The target is an Escherichia coli protein containing a UbiC transcription regulator-associated domain, and the sequence shown may be just one domain of it. The site combines an exposed strand edge, a neighboring patch rich in hydrophobic side chains, and a short helix.

Target sequence: MWHVKRVRYRKQKPVALEETWMPLALFPDLTWQVMENSKYHFIEEVKKMVIDRSEQEIIPLMPTEEMSRLLNISQTKPILEKVSRGYLVDGQVFEYSRNAFNTDDYKFTLIAQRKSPR

The starting design, a 92-residue minibinder: GLKIKTTTTKSGKDIDVKFKITADDGDDDEEQVEAMTEALEAQADDLREDHPDYNITVSAEVDGNLSDEELRVVQAAAIVTLMGLEDFFLND

Here is the predicted structure of the unmutated complex.
Amino acid sequence: MWHVKRVRYRKQKPVALEETWMPLALFPDLTWQVMENSKYHFIEEVKKMVIDRSEQEIIPLMPTEEMSRLLNISQTKPILEKVSRGYLVDGQVFEYSRNAFNTDDYKFTLIAQRKSPR
Amino acid sequence: GLKIKTTTTKSGKDIDVKFKITADDGDDDEEQVEAMTEALEAQADDLREDHPDYNITVSAEVDGNLSDEELRVVQAAAIVTLMGLEDFFLND
């Protein structure tokens, strides 16, 4: 099992902590360069695997000490965790990941002028 | 509590993203679902502009009624999900 942990940045600020597991039996030839640049290209174009879908669950939670340090946020600041499984067309899971996001820098406006829930 | 699940499928240049949201409480609110769908389409339009060769479809199913706080969480989840498409499915 390959296990890779990295921090993603936007405008030089840490916005996500990504943790990824990939089966060694499927990817004995995985490299850091592939993981950093072109994982998707590697899977489909080099390995000739066919990706079917991704299934994800998104949960608000409190950061661990490590998450707080790597994302440069207070341990009292809630984050979003996305847990994902990527599936090949034959049903094999080719990737499991956990991503912790600091959402402060995201701008997204729902139509917020709804009446109170009934 | 609040449950947010997504399924993203790819068939060539066709990308389909389905959100399934289960609220803690309340009866279904069709106006809330309509507003959420419009917001998802707006976010997807940003991706479509940057990736015009992809056909991106988004949809949402909401079971129950979302509080204002739950709506903010769903909004953030939609952003992280749709931004993730560029890393995983829209790699051009």

The binder's first strand pairs with target residues D52 to I58, and its second helix lies against target F101, Y106 and F108. All structures and binding outcomes here are predicted by computation, not measured. Each round makes substitutions in the incumbent, the best binder so far, beginning with the starting design.

Problem 1. What is the expected binding outcome of I79V?

Solution. Probably unchanged binding. In the second helix, isoleucine rests on target Y106 and F108, while the shorter valine reaches only Y106. That extra reach appears dispensable. The incumbent stays.

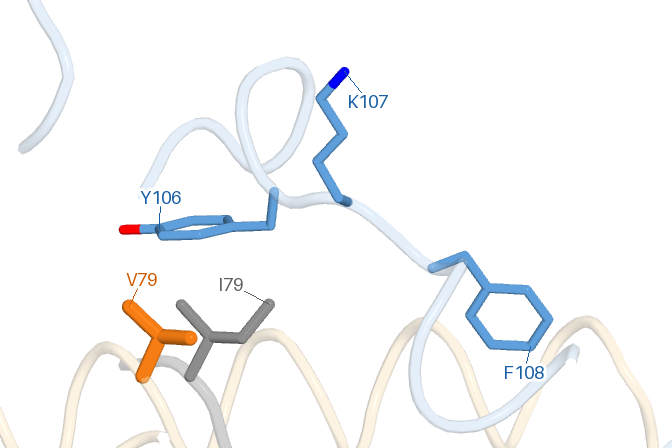
I79V near target Y106, K107 and F108, with the old side chain gray, the new one orange and target residues blue. The close-ups each come from a single predicted structure, whose polar contacts are dashed; only those that persist from model to model count as bonds in the text.

Problem 2. Is A77E+F89Y predicted to improve on the incumbent?

Solution. No, it is a large step backward, and no reliable bound arrangement emerges. In the incumbent's second helix, A77 sits against target I58, and F89 against target R53 and S54. Burying a charge beside I58 could be costly, but this round cannot separate the substitutions.

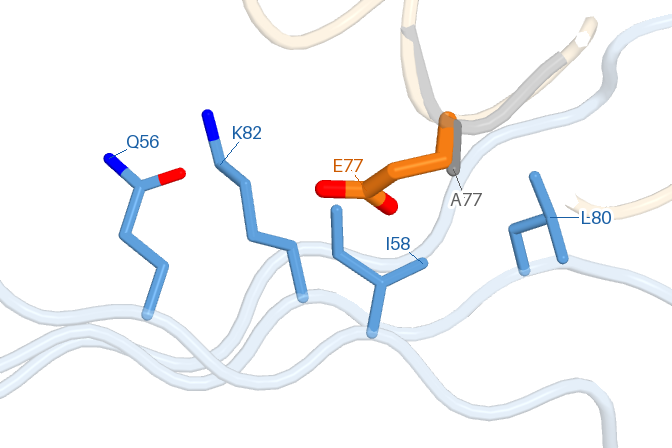
A77E overlaid on the earlier design's pose, with target Q56, I58, L80 and K82.

Problem 3. Is A77I likely to harm binding?

Solution. Yes, likely very harmful: again the binder cannot be placed with confidence. Isoleucine is hydrophobic like target I58, so charge cannot explain this result. Both replacements are larger than alanine, suggesting that space is the constraint.

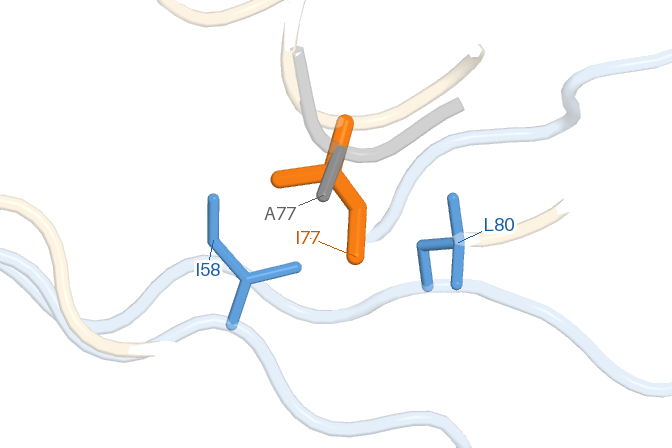
A77I beside target I58 and L80.

Problem 4. What should T9E do to binding?

Solution. Probably very little. Threonine and glutamate both lie against target R53 from the first strand. Despite the opposite charges, no salt bridge appears, and the incumbent stands.

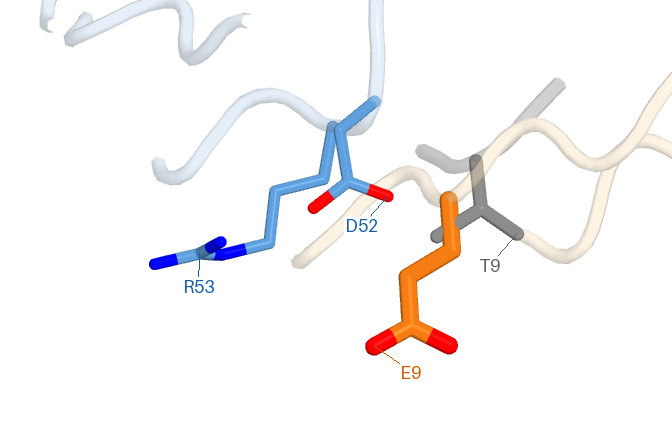
T9E with target D52 and R53.

Problem 5. Is T7I+M83S expected to outperform the incumbent?

Solution. No, it is on par. On the strand, I7 settles against target E55, which threonine only grazes. On the helix, S83 gives up methionine's contact with target Y106. The effects may cancel or both be small, and neither substitution is kept.

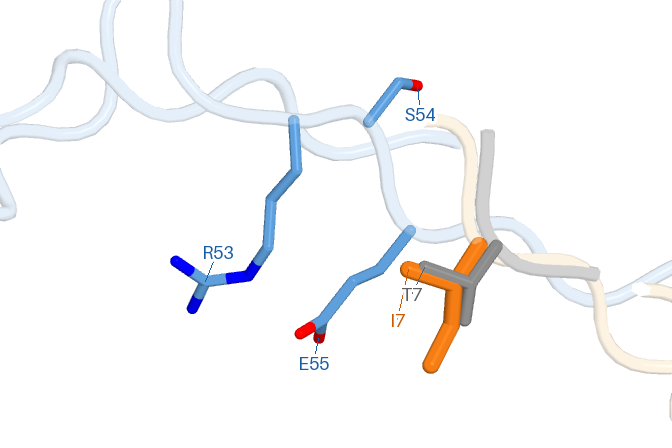
T7I alongside target R53, S54 and E55.

Problem 6. Is K5P+L66V likely to hurt binding?

Solution. Yes, likely severely, leaving no trustworthy model of the complex. Binder K5 lies against target E57, whereas loop residue L66 makes no lasting target contact. Proline lacks a backbone NH and fits strands poorly, making it the likelier cause, though it is not tested alone.

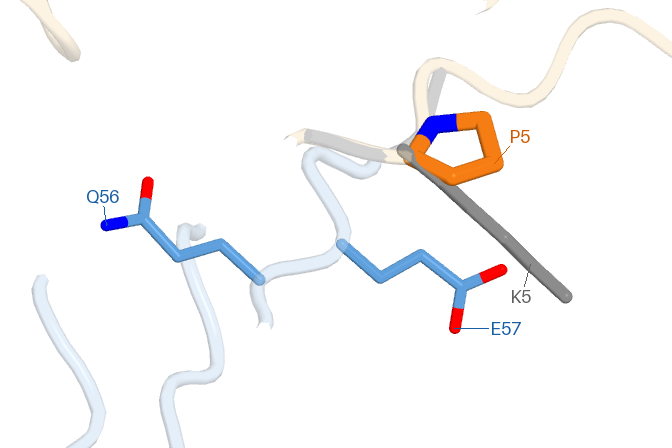
K5P opposite target Q56 and E57.

Problem 7. What is the expected binding outcome of T6V+M83E?

Solution. Probably improved binding, and this variant becomes the incumbent. V6 preserves the backbone hydrogen bond to target Q56 and trades threonine's additional hydrogen bond for packing. E83 only brushes target Y106, where methionine rests. The binder shifts, bringing its L71 onto target I111 and its A76 onto target Y106 and F108. Better seating of the helix may explain the gain, but the credit belongs to the pair.

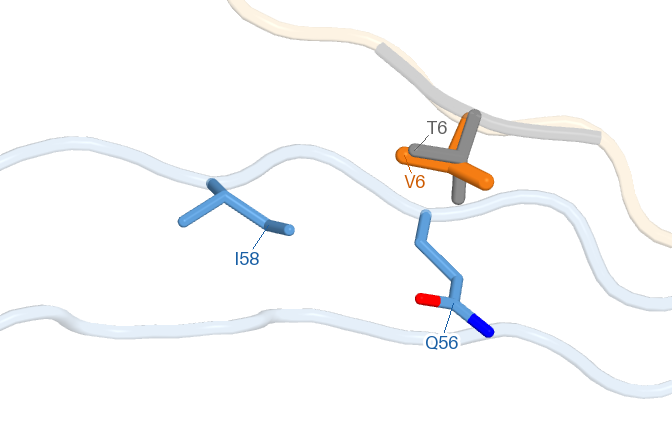
T6V near target Q56 and I58.

Problem 8. Is T7N+Q75Y a predicted improvement over the incumbent?

Solution. No, it is a step backward. N7 remains marginal to the interface, and Y75 contacts target F108 as glutamine does. The pose moves: binder K10 gains a hydrogen bond to target Y40, but binder L71 leaves target I111 and binder A76 leaves target Y106. Those losses may outweigh the gains.

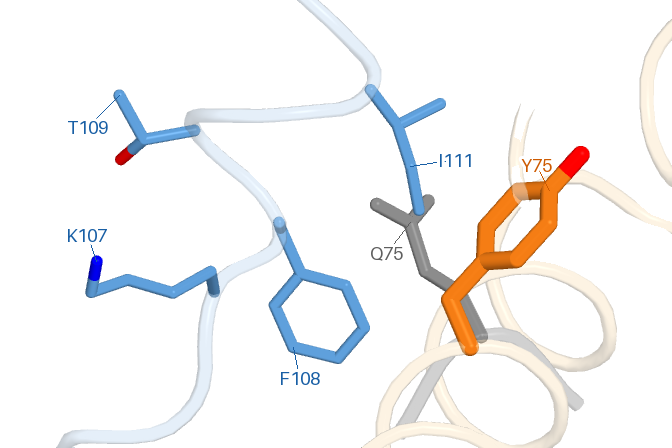
Q75Y among target K107, F108, T109 and I111.

Problem 9. Is I79L+D92N likely to weaken binding?

Solution. Yes, likely harmful. Leucine still meets target Y106, but nearby binder A76 loses that contact. At the binder's tail, N92 skims target S38 and H41. Leucine's different branching may unsettle the helix packing, although the lost terminal side-chain charge could also matter.

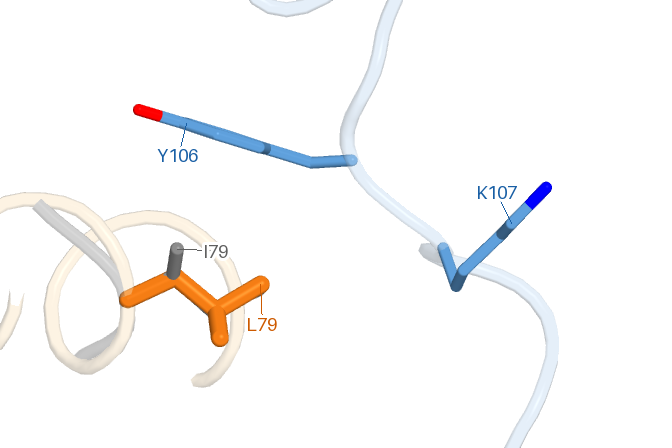
I79L against target Y106 and K107.

Problem 10. What outcome is expected from T81Y?

Solution. Probably greatly diminished binding, with no dependable placement on the target. This helix threonine only just reaches target Q56 and I58. Light contact need not mean spare room, and a tyrosine ring plausibly crowds the strand pairing.

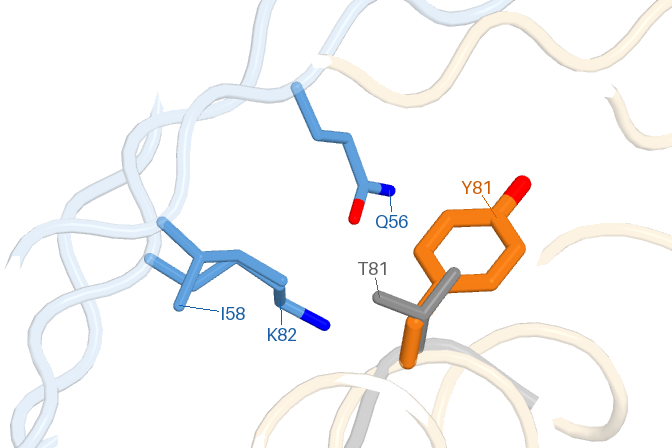
T81Y with target Q56, I58 and K82.

Problem 11. Is V6E+D29I predicted to beat the incumbent?

Solution. No, it falls behind. E6 retains valine's contacts with target Q56 and adds a hydrogen bond, while loop residue 29 loses its faint contact with target R114 and R118. The binder shifts, and its L71 and A76 leave target I111 and Y106, respectively. The added bond apparently does not compensate.

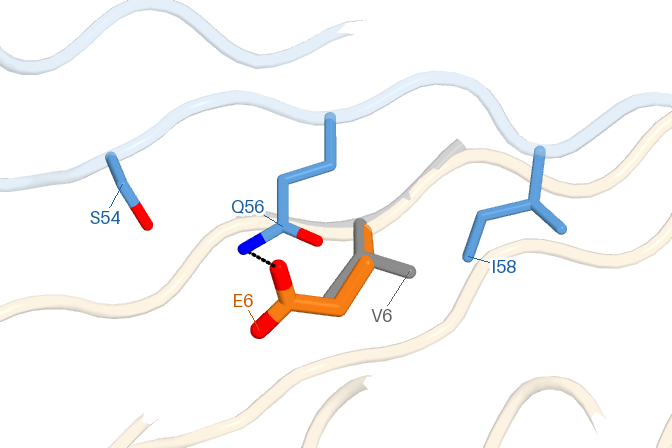
V6E facing target S54, Q56 and I58.

Problem 12. Is K10R+D87H likely to be harmful to binding?

Solution. Yes, likely harmful. Arginine keeps lysine's salt bridge to target E44 but loses the backbone hydrogen bond to target D52. Histidine gives up aspartate's salt bridge to target R8, and binder L71 parts from target I111. Any of these losses could contribute.

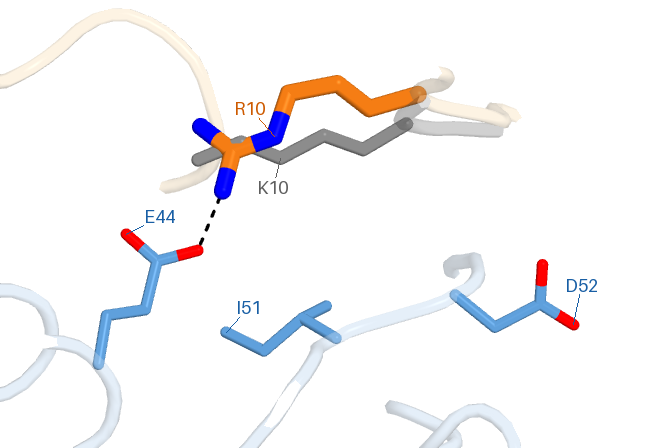
K10R near target E44, I51 and D52.

Problem 13. What is the expected effect of T8I?

Solution. Probably unchanged binding, so the incumbent remains. Both residues hydrogen-bond to target S54 through the backbone. Both are also beta-branched and suited to strands, which may explain the tolerance.

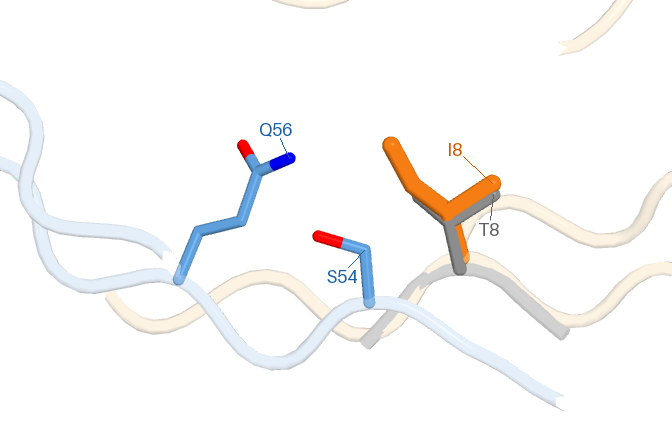
T8I beside target S54 and Q56.

Problem 14. Is E31D+V73F expected to improve on the incumbent?

Solution. No, it is level. Position 31, in the first helix, stays clear of the target. In the second helix, F73 extends valine's contact with target P60 to I58, I59, L80 and T103. However, the pose shifts, and binder L71 and A76 lose target I111 and F108, respectively. The ring seems to trade packing in one place for packing in another.

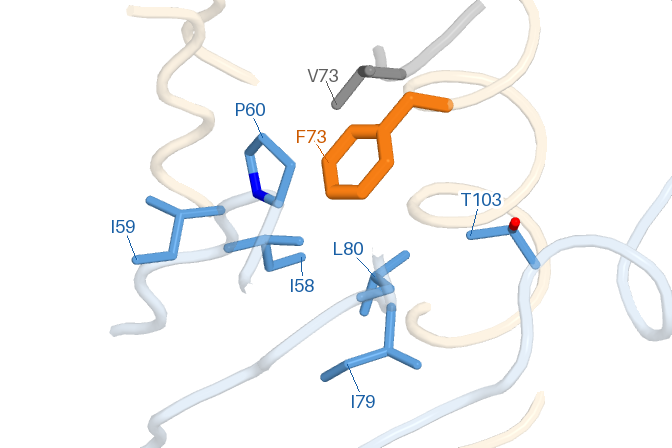
V73F amid target I58, I59, P60, I79, L80 and T103.

Problem 15. Is N91H likely to damage binding?

Solution. No, likely neutral, and it is not kept. This tail histidine preserves the hydrogen bond to target E44 and adds contact with target Y40. Binder K5 gains a salt bridge to target E57 while binder L71 loses target I111, perhaps an even exchange.

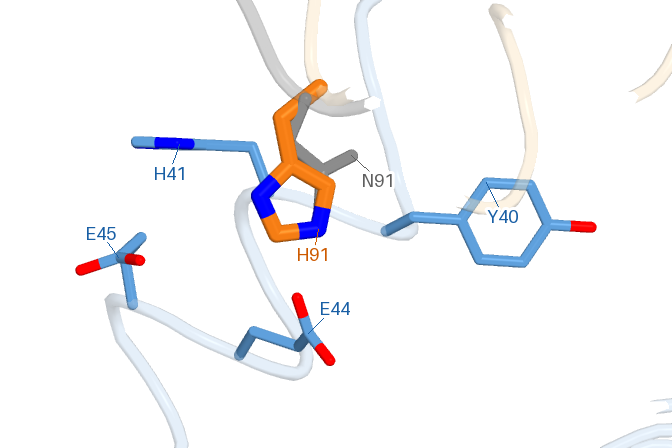
N91H by target Y40, H41, E44 and E45.

Problem 16. What is the expected binding outcome of F88N?

Solution. Probably improved binding, giving a new incumbent. Near the end of the second helix, asparagine rests on target Y40 just as phenylalanine does, and binder F89 now reaches Y40 too. A smaller, polar side chain may let its aromatic neighbor settle in.

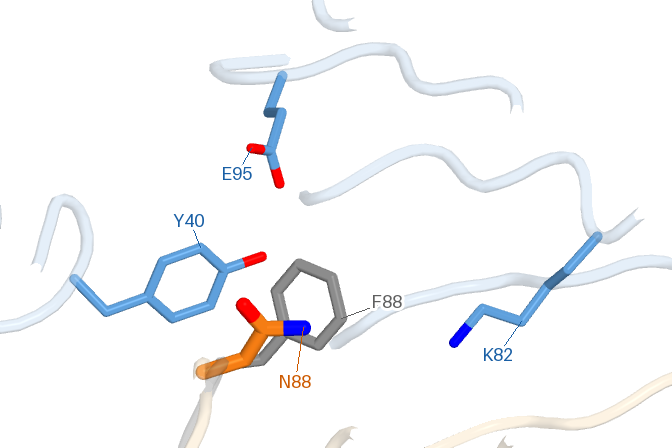
F88N with target Y40, K82 and E95.

Problem 17. Is Q75M+V80I a predicted advance on the incumbent?

Solution. No, it is on par. M75 stays on target F108 but cannot keep glutamine's hydrogen bond to target T109. Binder I80 adds target L80 to valine's contacts with F101 and Y106, while binder V6 and V73 lose packing on target Q56 and P60, respectively. Gains and losses seem to balance.

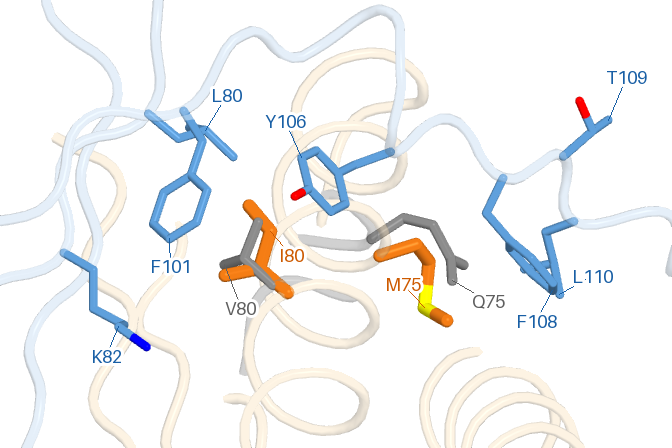
V80I and Q75M among target L80, K82, F101, Y106, F108, T109 and L110.

Problem 18. Is V80I+N88D likely to harm binding?

Solution. No, likely neutral, so the incumbent holds. Binder I80 again reaches target L80, and binder V6 again loses its packing on target Q56. Aspartate meets target Y40 as asparagine does, consistent with size mattering more than charge at position 88.

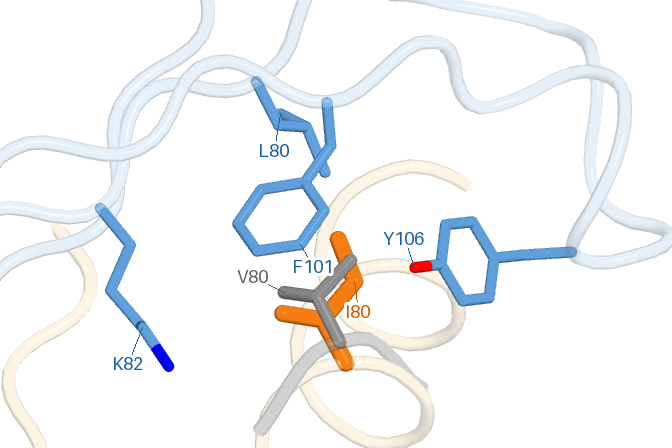
V80I near target L80, K82, F101 and Y106.

Problem 19. What is expected from V80I alone?

Solution. Probably unchanged binding, and it is not adopted. Isoleucine contacts target F101 and Y106, like valine, and binder V6 once more loses its packing on target Q56. This suggests that Q75M and N88D are each roughly neutral alongside it.

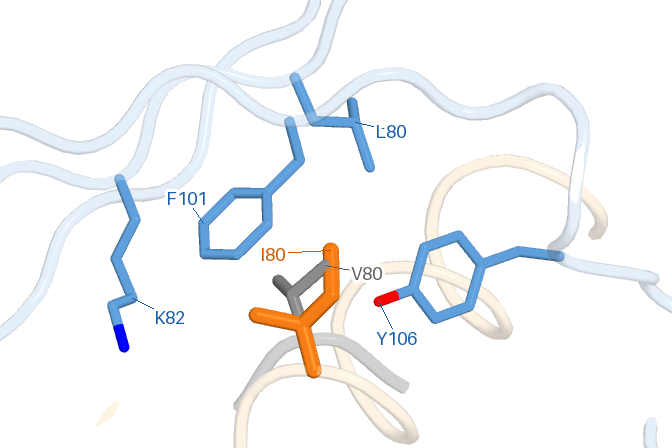
V80I on its own, with target L80, K82, F101 and Y106.

The best design comes from round 16, carries T6V+M83E+F88N, and is predicted to bind far better than the start, with a confidently modelled interface.

Its sequence: GLKIKVTTTKSGKDIDVKFKITADDGDDDEEQVEAMTEALEAQADDLREDHPDYNITVSAEVDGNLSDEELRVVQAAAIVTLEGLEDNFLND

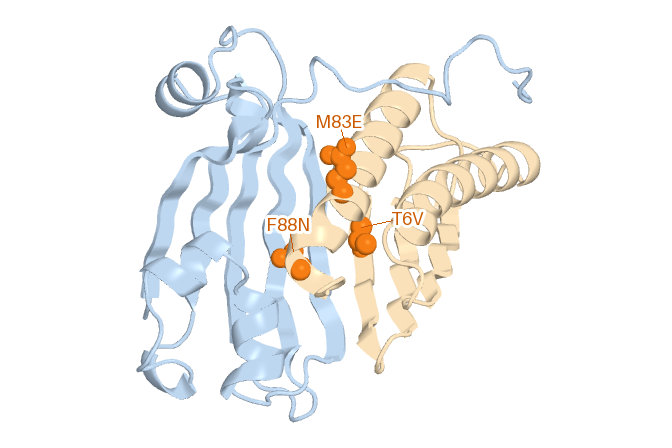
The whole final complex, with the target pale blue, the binder pale orange and side chains changed from the start as orange spheres.

The predictions favor an intact strand pairing, with binder positions 4, 6, 8 and 10 making backbone hydrogen bonds to target I58, Q56, S54 and D52. Valine serves at 6, threonine or isoleucine at 8, and proline is best kept out of this strand.

Along the helix, they favor compact hydrophobic side chains: A76 against target L80 and F108, A77 against target I58, I79 against target Y106, and valine or isoleucine at 80 against target F101 and Y106. Enlarging binder A77 or T81 is the clearest thing to avoid. Near target Y40, a small polar residue at binder position 88 beside an aromatic F89 is preferred.

Around this core, the best model pairs opposite charges: binder K5 with target E57, binder K10 with target E44, binder E83 with target R10, and binder D87 with target R8. Extra bulk or an extra hydrogen bond brings no predicted benefit in the rounds where existing helix contacts are lost along the way.